# Nanobody mutants against an HMG box domain-containing protein

The target is an HMG box domain-containing protein from Diversispora epigaea.

Target sequence: MSTKKKVETIIVKFSPKIGIQVPVPTLDYIRQNNLDSMSNRSDTFFYNAAYMLFFNTLQKSVRTNSKIQDNNLALASVIAWRKASNEYRLEFARLAREVGIDN

Starting nanobody, numbered sequentially: EVQLVESGGGLVQPGGSLRLSCTASGMISDVLASGWYRQAPGNQRELAATINMFGMKIYADSVKGRFTISRDKNTVYLQMNSLKPEDTAVYYCHLFIEVSDDIFESYWGQGTQVTVSS

Backbone model:
């Protein structure tokens, strides 16, 4: 039986009652929403293009939900990214290569 | 146990600058995020700036363009330029650490006063 790729969705928890679903975006969605923006990469910390694409995807979803403040993103995104499956993270790594931000 | 030592607060005139420092002592191995929160009298503590382990920075809208967060080893810095009276608050250093698999802890400094007044 052939194996088909399945789009994974994770839930990023901001509180016990508040979570945001984050599906792996399509390439078109990334480009239409400029989720590949690299502005402000002057930090001396570790750089991860796959994570950055995930962060920008999550941030877009949060900005459409008035119950969640942007200021919780830095922590919630790290926790969710570390708990995500390898397959989910690999999809963002492939997308980062396709859009040309992979360093 | 992690201990946080904050410095750099004080009294400054509007338009002035201050640089806050927060140095963590103890076993600091897996810091997921670090940053600065602030609390003015009568208000809730709110985020001013945070930087996570991947170098992504988040600023409160009220400080964007004026504050810059950075981190070097066990020290997190907040450069505060173009200070306004509205920036008057106690500033708290915050570290979020993974202490074991899926067990996280927040560590808070004791706070440093920033007063912006003519």
């Amino acid at each position: 039986m052939s194996t088909k790729k399945k789009v994974e969705t994770i839930i990023v928890k901001f509180s016990p009652k508040i979570g945001i679903q984050v599906p792996v975006p399509t390439l078109d969605y990334i480009r239409q929403n400029n989720l590949d923006s690299m502005s402000n990469r002057s930090d001396t910390f570790f750089y991860n293009a796959a994570y950055m694409l995930f962060f920008n995807t999550l941030q877009k979803s949060v900005r459409t939900n008035s119950k969640i403040q942007d200021n919780n993103l830095a922590l919630a995104s790290v926790i969710a990214w570390r708990k995500a499956s390898n397959e989910y993270r690999l999809e963002f790594a492939r997308l980062a290569r396709e859009v040309g931000i992979d360093n | 146990e992690v201990q946080l030592v904050e410095s750099g607060g004080g009294l400054v005139q509007p338009g002035g600058s201050l640089r806050l420092s927060c140095t963590a002592s103890g076993m600091i191995s897996d810091v997921l995020a670090s940053g600065w929160y602030r609390q003015a009298p009568g208000n809730q503590r709110e985020l001013a700036a945070t930087i996570n382990m991947f170098g992504m920075k988040i600023y409160a809208d009220s400080v964007k363009g004026r504050f810059t967060i950075s981190r070097d080893k066990n020290t997190v810095y907040l450069q505060m330029n173009s200070l306004k009276p509205e920036d008057t608050a106690v500033y708290y250093c915050h570290l979020f650490i993974e202490v074991s698999d899926d067990i996280f802890e927040s560590y808070w400094g004791q706070g440093t006063q920033v007063t912006v007044s003519s």

All structures and effects described here are computed, and none rests on a binding measurement.

Mutant 1. Asp30→Ser replaces a binder CDR1 residue that forms a salt bridge with target Arg82. The mutant's predicted grip is no tighter or looser than before. Ser30 makes no lasting contact, so the bridge appears dispensable here, and the edit is not kept.

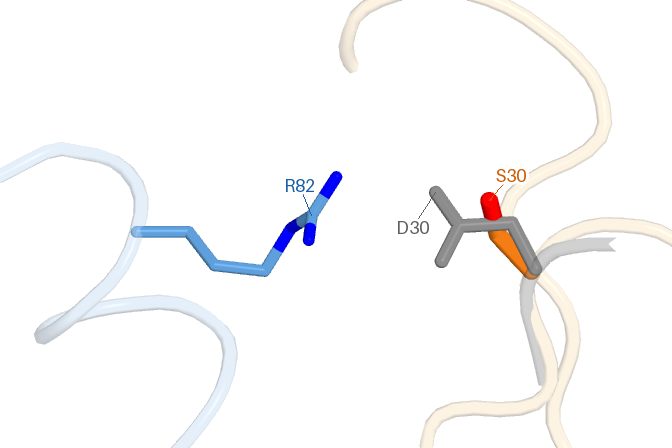
Asp30→Ser beside target Arg82, with the old side chain gray, the new one orange and target residues blue. Here and below, any dashes link polar atoms that lie close in one sampled model; the text counts only contacts that most of the models share.

Mutant 2. Lys57→Ile changes a CDR2 residue with no stable target contact. Predicted affinity improves, and this becomes the working design. Ile57 packs against target Ser42 and forms a backbone hydrogen bond with Asn40, while binder Gly55 and Met56 also engage this stretch. The β-branched side chain may favor an extended backbone suited to such pairing.

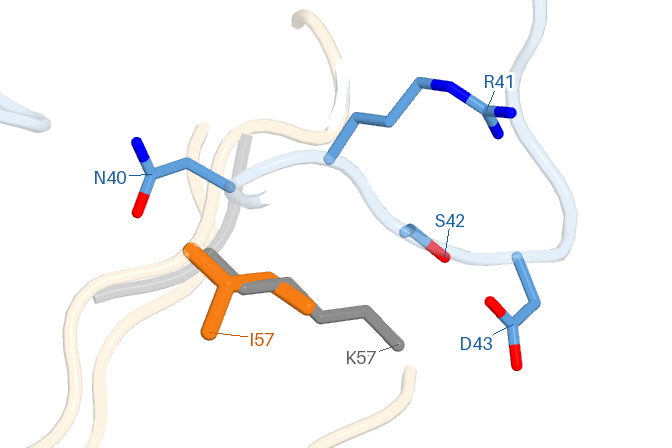
Lys57→Ile with target Asn40, Arg41, Ser42 and Asp43.

Mutant 3. Met56→Asp alters a CDR2 residue lying against target Asn40, Arg41, Tyr51, Met52 and Phe55. Against the working design, predicted binding is far weaker, and the edit is dropped. No reliable pose emerges, probably because burying a carboxylate in this largely hydrophobic patch is costly.

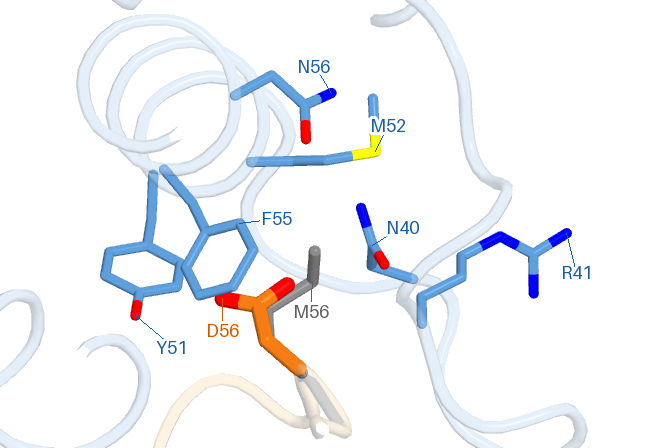
Met56→Asp, overlaid on the earlier pose, near target Tyr51, Met52 and Phe55.

Mutant 4. Met56→Ile + Phe96→His changes the same methionine and a CDR3 residue touching target Leu75. The modelled interaction strengthens, and both edits enter the working design. Ile56 keeps target Tyr51, Met52 and Phe55 and adds Ala74, while His96 still meets Leu75. Binder Ile57 loses its backbone bond to target Asn40. A less flexible hydrophobe may suit position 56, but neither edit is tested alone.

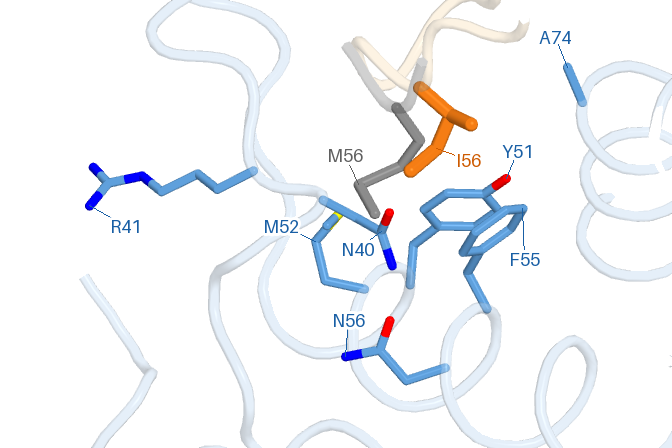
Met56→Ile with target Tyr51, Met52, Phe55 and Ala74.

Mutant 5. Met53→Ile + Phe54→Tyr + Phe104→Tyr spans CDR2 and CDR3. Met53 touches target Val78; Phe54 touches Asn48, Tyr51, Val78 and Trp81; Phe104 touches Ile79 and Lys83. Predicted binding is essentially unchanged, and the working design stands. Target Asn48 and Lys83 slip away from these residues, but the hydrophobic partners remain, which may explain the tolerance.

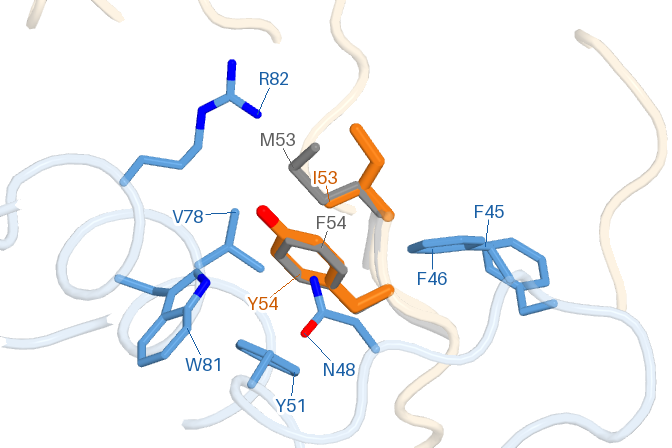
Phe54→Tyr and Met53→Ile near target Tyr51, Val78 and Trp81.

Mutant 6. Ala33→Val + Met53→Ile + Ile56→Leu alters binder residues resting on target Leu75, Val78 and the Tyr51 patch, respectively. The combination impairs predicted binding and is discarded. The pose shifts: Val33 adds target Ala74 and Ile53 keeps Val78, but Leu56 loses Tyr51 and Met52. Leucine's different branching may fit poorly, although its effect is not isolated.

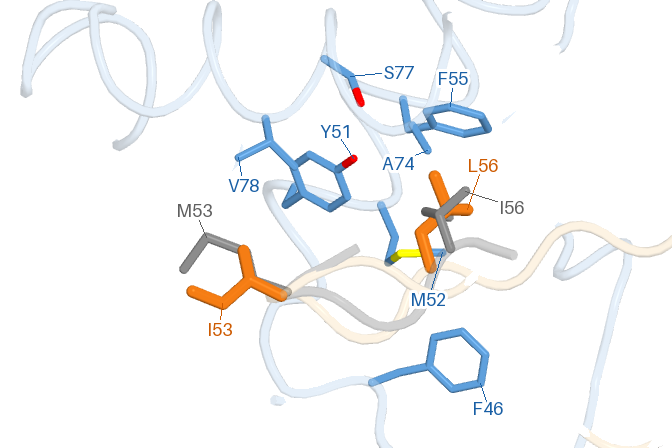
Ile56→Leu and Met53→Ile near target Tyr51, Phe55, Ala74 and Val78.

Mutant 7. Ala33→Gln lengthens a CDR1 side chain that touches target Leu75. The computed grip stays about the same, and the edit is set aside. Gln33 also lies against Leu75, so the extra length appears to fit without finding a new partner.

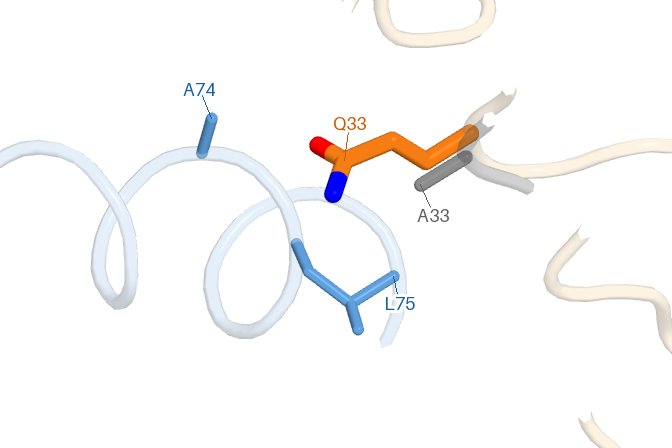
Ala33→Gln with target Ala74 and Leu75.

Mutant 8. Phe104→Tyr adds a hydroxyl to the binder ring contacting target Ile79 and Lys83. Predicted affinity is conserved, and the working design is unchanged. Tyr104 keeps only Ile79, binder Leu32 trades Ile79 for Leu75 and Arg82, and Ile57 regains its backbone bond. Gains and losses plausibly cancel.

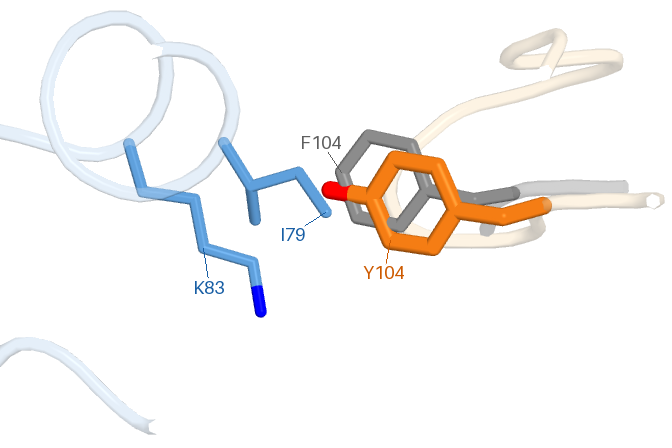
Phe104→Tyr with target Ile79 and Lys83.

Mutant 9. Asp30→Ser is tested again, in a binder whose Asp30 now has no persistent target contact. Mutant and working design are predicted to be about equivalent, so Asp30 stays. Ser30 only grazes target Arg82, consistent with a peripheral position.

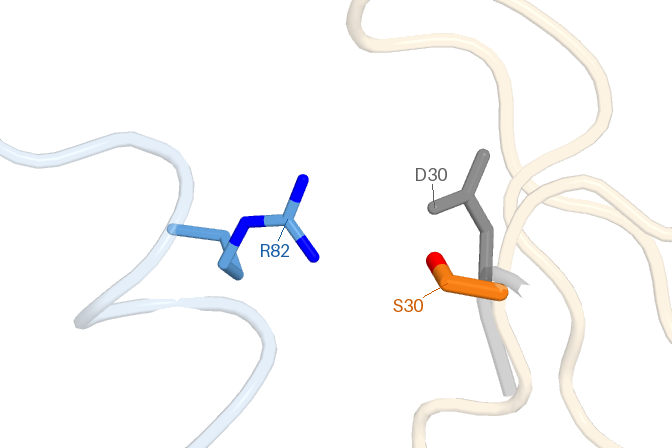
Asp30→Ser beside target Arg82.

Mutant 10. Phe54→Tyr + Phe104→Tyr modifies the binder rings facing target Asn48, Tyr51, Val78 and Trp81, and Ile79 and Lys83, respectively. The modelled interaction persists largely unaltered, and the pair is not adopted. Tyr54 retains all its partners, and the other changes match mutant 8, suggesting room for a hydroxyl at position 54.

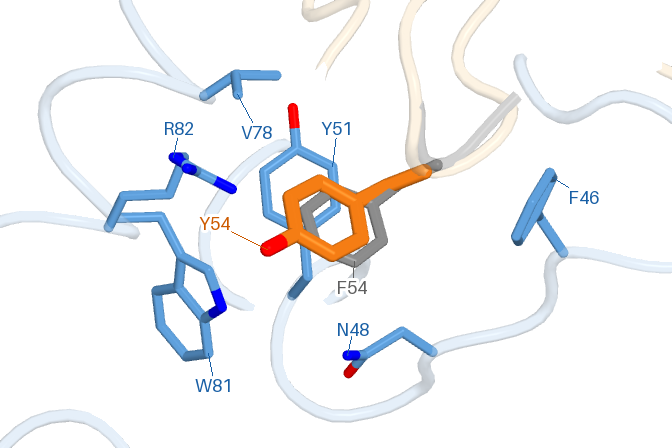
Phe54→Tyr with target Asn48, Tyr51, Val78 and Trp81.

Mutant 11. Phe54→Ile puts an aliphatic side chain in place of the CDR2 ring between target Tyr51, Val78 and Trp81. Predicted binding is much worse, and Phe54 is retained. The binder finds no dependable pose. Hydrophobicity alone seems insufficient at a site that probably needs a broad, flat ring.

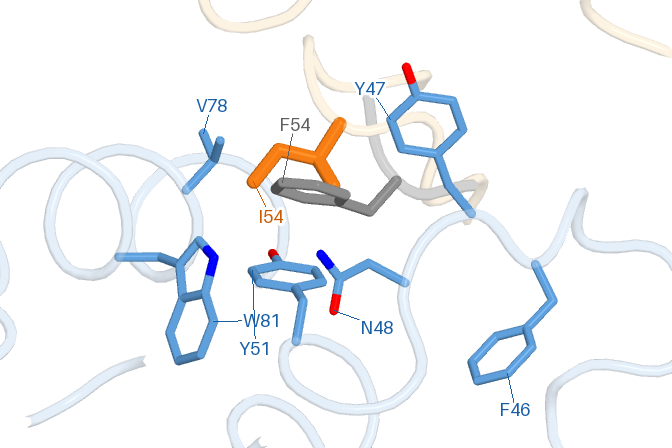
Phe54→Ile near target Tyr51, Val78 and Trp81.

Mutant 12. Phe54→Lys replaces that ring, and its contacts with the same target residues, with a flexible cation. The edit severely impairs predicted binding and is dropped. Again no pose is convincing. Lysine can pair with aromatic rings, but here it presumably fills the site poorly and buries a charge.

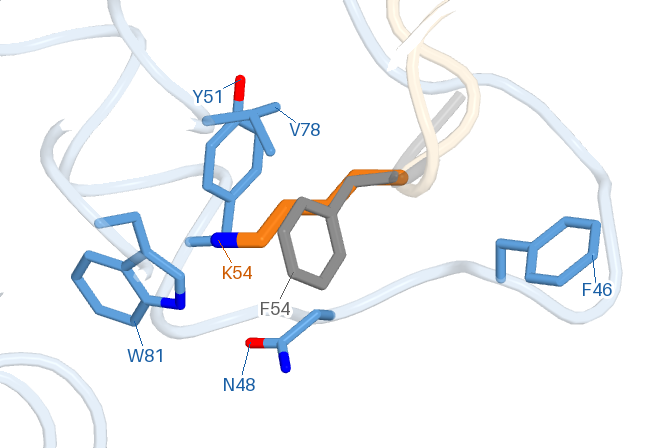
Phe54→Lys, overlaid on the earlier pose, near target Tyr51, Val78 and Trp81.

Mutant 13. Leu32→Phe + Ile56→Leu + Asp102→Gly involves all three CDRs. Leu32 touches target Val78 and Ile79, Ile56 occupies the Tyr51 patch, and Asp102 brushes Lys83. The predicted grip is looser, and none of the edits is kept. Phe32 adds target Leu75 and Gly102 stays marginal, while Leu56 again loses Tyr51 and Met52. The parallel with mutant 6 implicates leucine without proving it responsible.

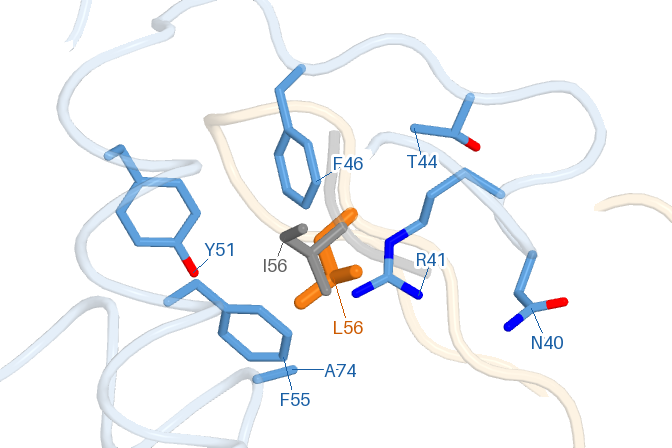
Ile56→Leu near target Tyr51, Phe55 and Ala74.

Mutant 14. Leu32→Ile + Asn52→Pro + Asp102→Trp combines the same CDR1 and CDR3 positions with a CDR2 residue. Binder Asn52 hydrogen-bonds to target Tyr51 and the Ala74 backbone, and lies against Ala74 and Val78. Predicted affinity is badly compromised, and the mutant is discarded. No credible pose remains. Proline could distort CDR2, but either other edit may contribute.

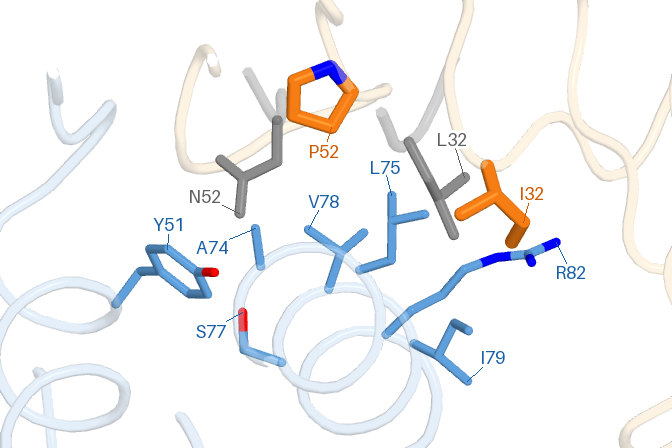
Leu32→Ile and Asn52→Pro near target Tyr51, Ala74, Val78 and Ile79.

Mutant 15. Ala33→Gln + Asn52→Phe + Phe104→Tyr replaces the same hydrogen-bonding asparagine and the binder residues on target Leu75 and on Ile79 and Lys83. Predicted binding is stronger, and this becomes the working design. In a shifted pose, Phe52 covers target Asn71, Ala74, Leu75 and Val78, Gln33 hydrogen-bonds to Asn71, and Tyr104 keeps Ile79. The other edits are neutral individually (mutants 7 and 8), which points to Phe52, possibly in cooperation with them. Burying this helix face may outweigh the asparagine's lost bonds.

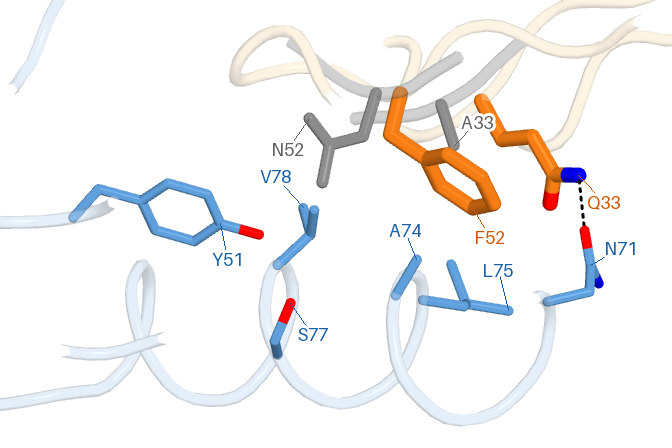
Asn52→Phe and Ala33→Gln with target Asn71, Ala74, Leu75 and Val78.

Mutant 16. Gly55→His adds a side chain where CDR2 skims target loop residues Thr44, Phe45 and Phe46. The modelled interaction weakens, and Gly55 is retained. His55 reaches target Tyr47, a contact that does not explain the decline. The position may need glycine's small size or backbone freedom.

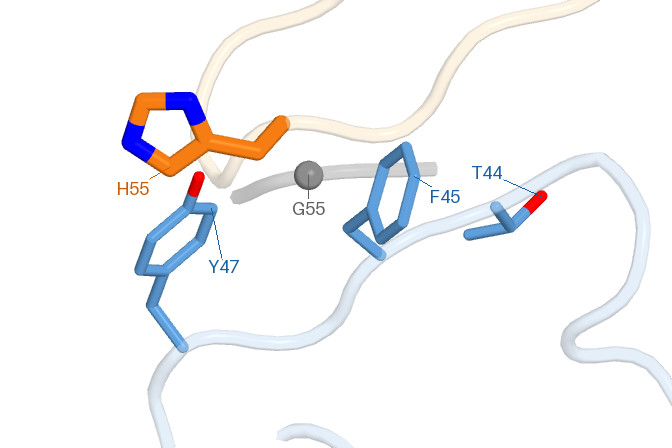
Gly55→His with target Thr44, Phe45 and Tyr47.

Mutant 17. Asp30→Tyr + Ile56→Phe + Glu98→Gln alters two binder acids and a hydrophobe. Asp30 forms a salt bridge with target Arg82, Glu98 pairs with Arg82 and Lys83, and Ile56 touches Tyr51, Phe55 and Ala74. Predicted binding is worse, and the edits are dropped. Tyr30 rests on Arg82 and Gln98 hydrogen-bonds to it, but the salt bridges vanish, as does binder Asp101's with Lys83. Phe56 trades Tyr51 for Met38. Lost charge pairing, poorer fit or both could be responsible.

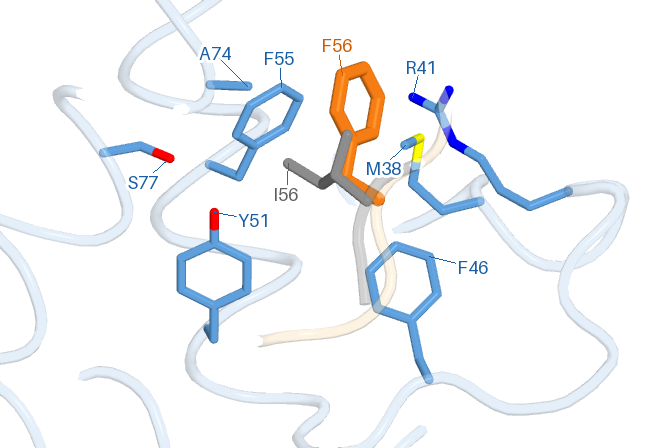
Ile56→Phe near target Met38, Tyr51, Phe55 and Ala74.

The best design overall is mutant 15, carrying Ala33→Gln + Asn52→Phe + Met56→Ile + Lys57→Ile + Phe96→His + Phe104→Tyr. It is predicted to bind far better than the starting nanobody, with moderate confidence in its interface.

Final sequence: EVQLVESGGGLVQPGGSLRLSCTASGMISDVLQSGWYRQAPGNQRELAATIFMFGIIIYADSVKGRFTISRDKNTVYLQMNSLKPEDTAVYYCHLHIEVSDDIYESYWGQGTQVTVSS

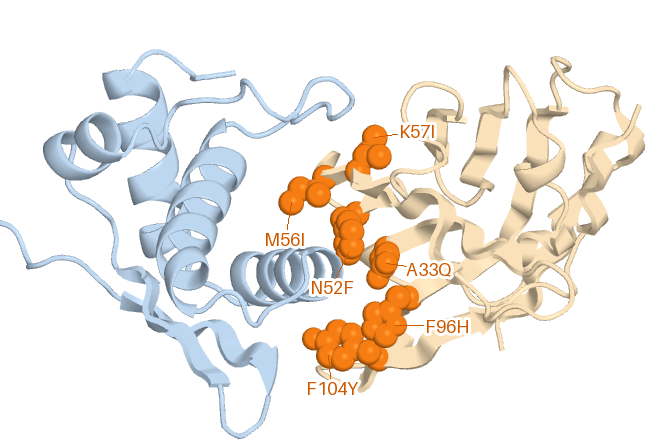
The final complex, with the target pale blue, the binder pale orange and side chains differing from the start as orange spheres.

The predictions favor hydrophobic coverage of the target's helices, anchored by CDR2. Binder position 54 needs Phe or Tyr against target Tyr51, Val78 and Trp81. Position 56 suits Ile against Tyr51, Phe55 and Ala74, and Phe52 covers the face from Asn71 to Val78, with Gln33 bonding to Asn71. Ile is preferred to Lys at 57, and Gly to His at 55. Binder Leu32, Met53, His96 and Tyr104 extend the packing across target Leu75, Val78 and Ile79. Acidic CDR3 residues complement target Arg82 and Lys83, although their separate contribution is untested, and binder Asp30 appears optional.

The predictions argue most strongly against Ile or Lys at binder position 54 and Asp at 56. Leu or Phe at 56 and Pro at 52 also warrant caution, though each appears only alongside other edits.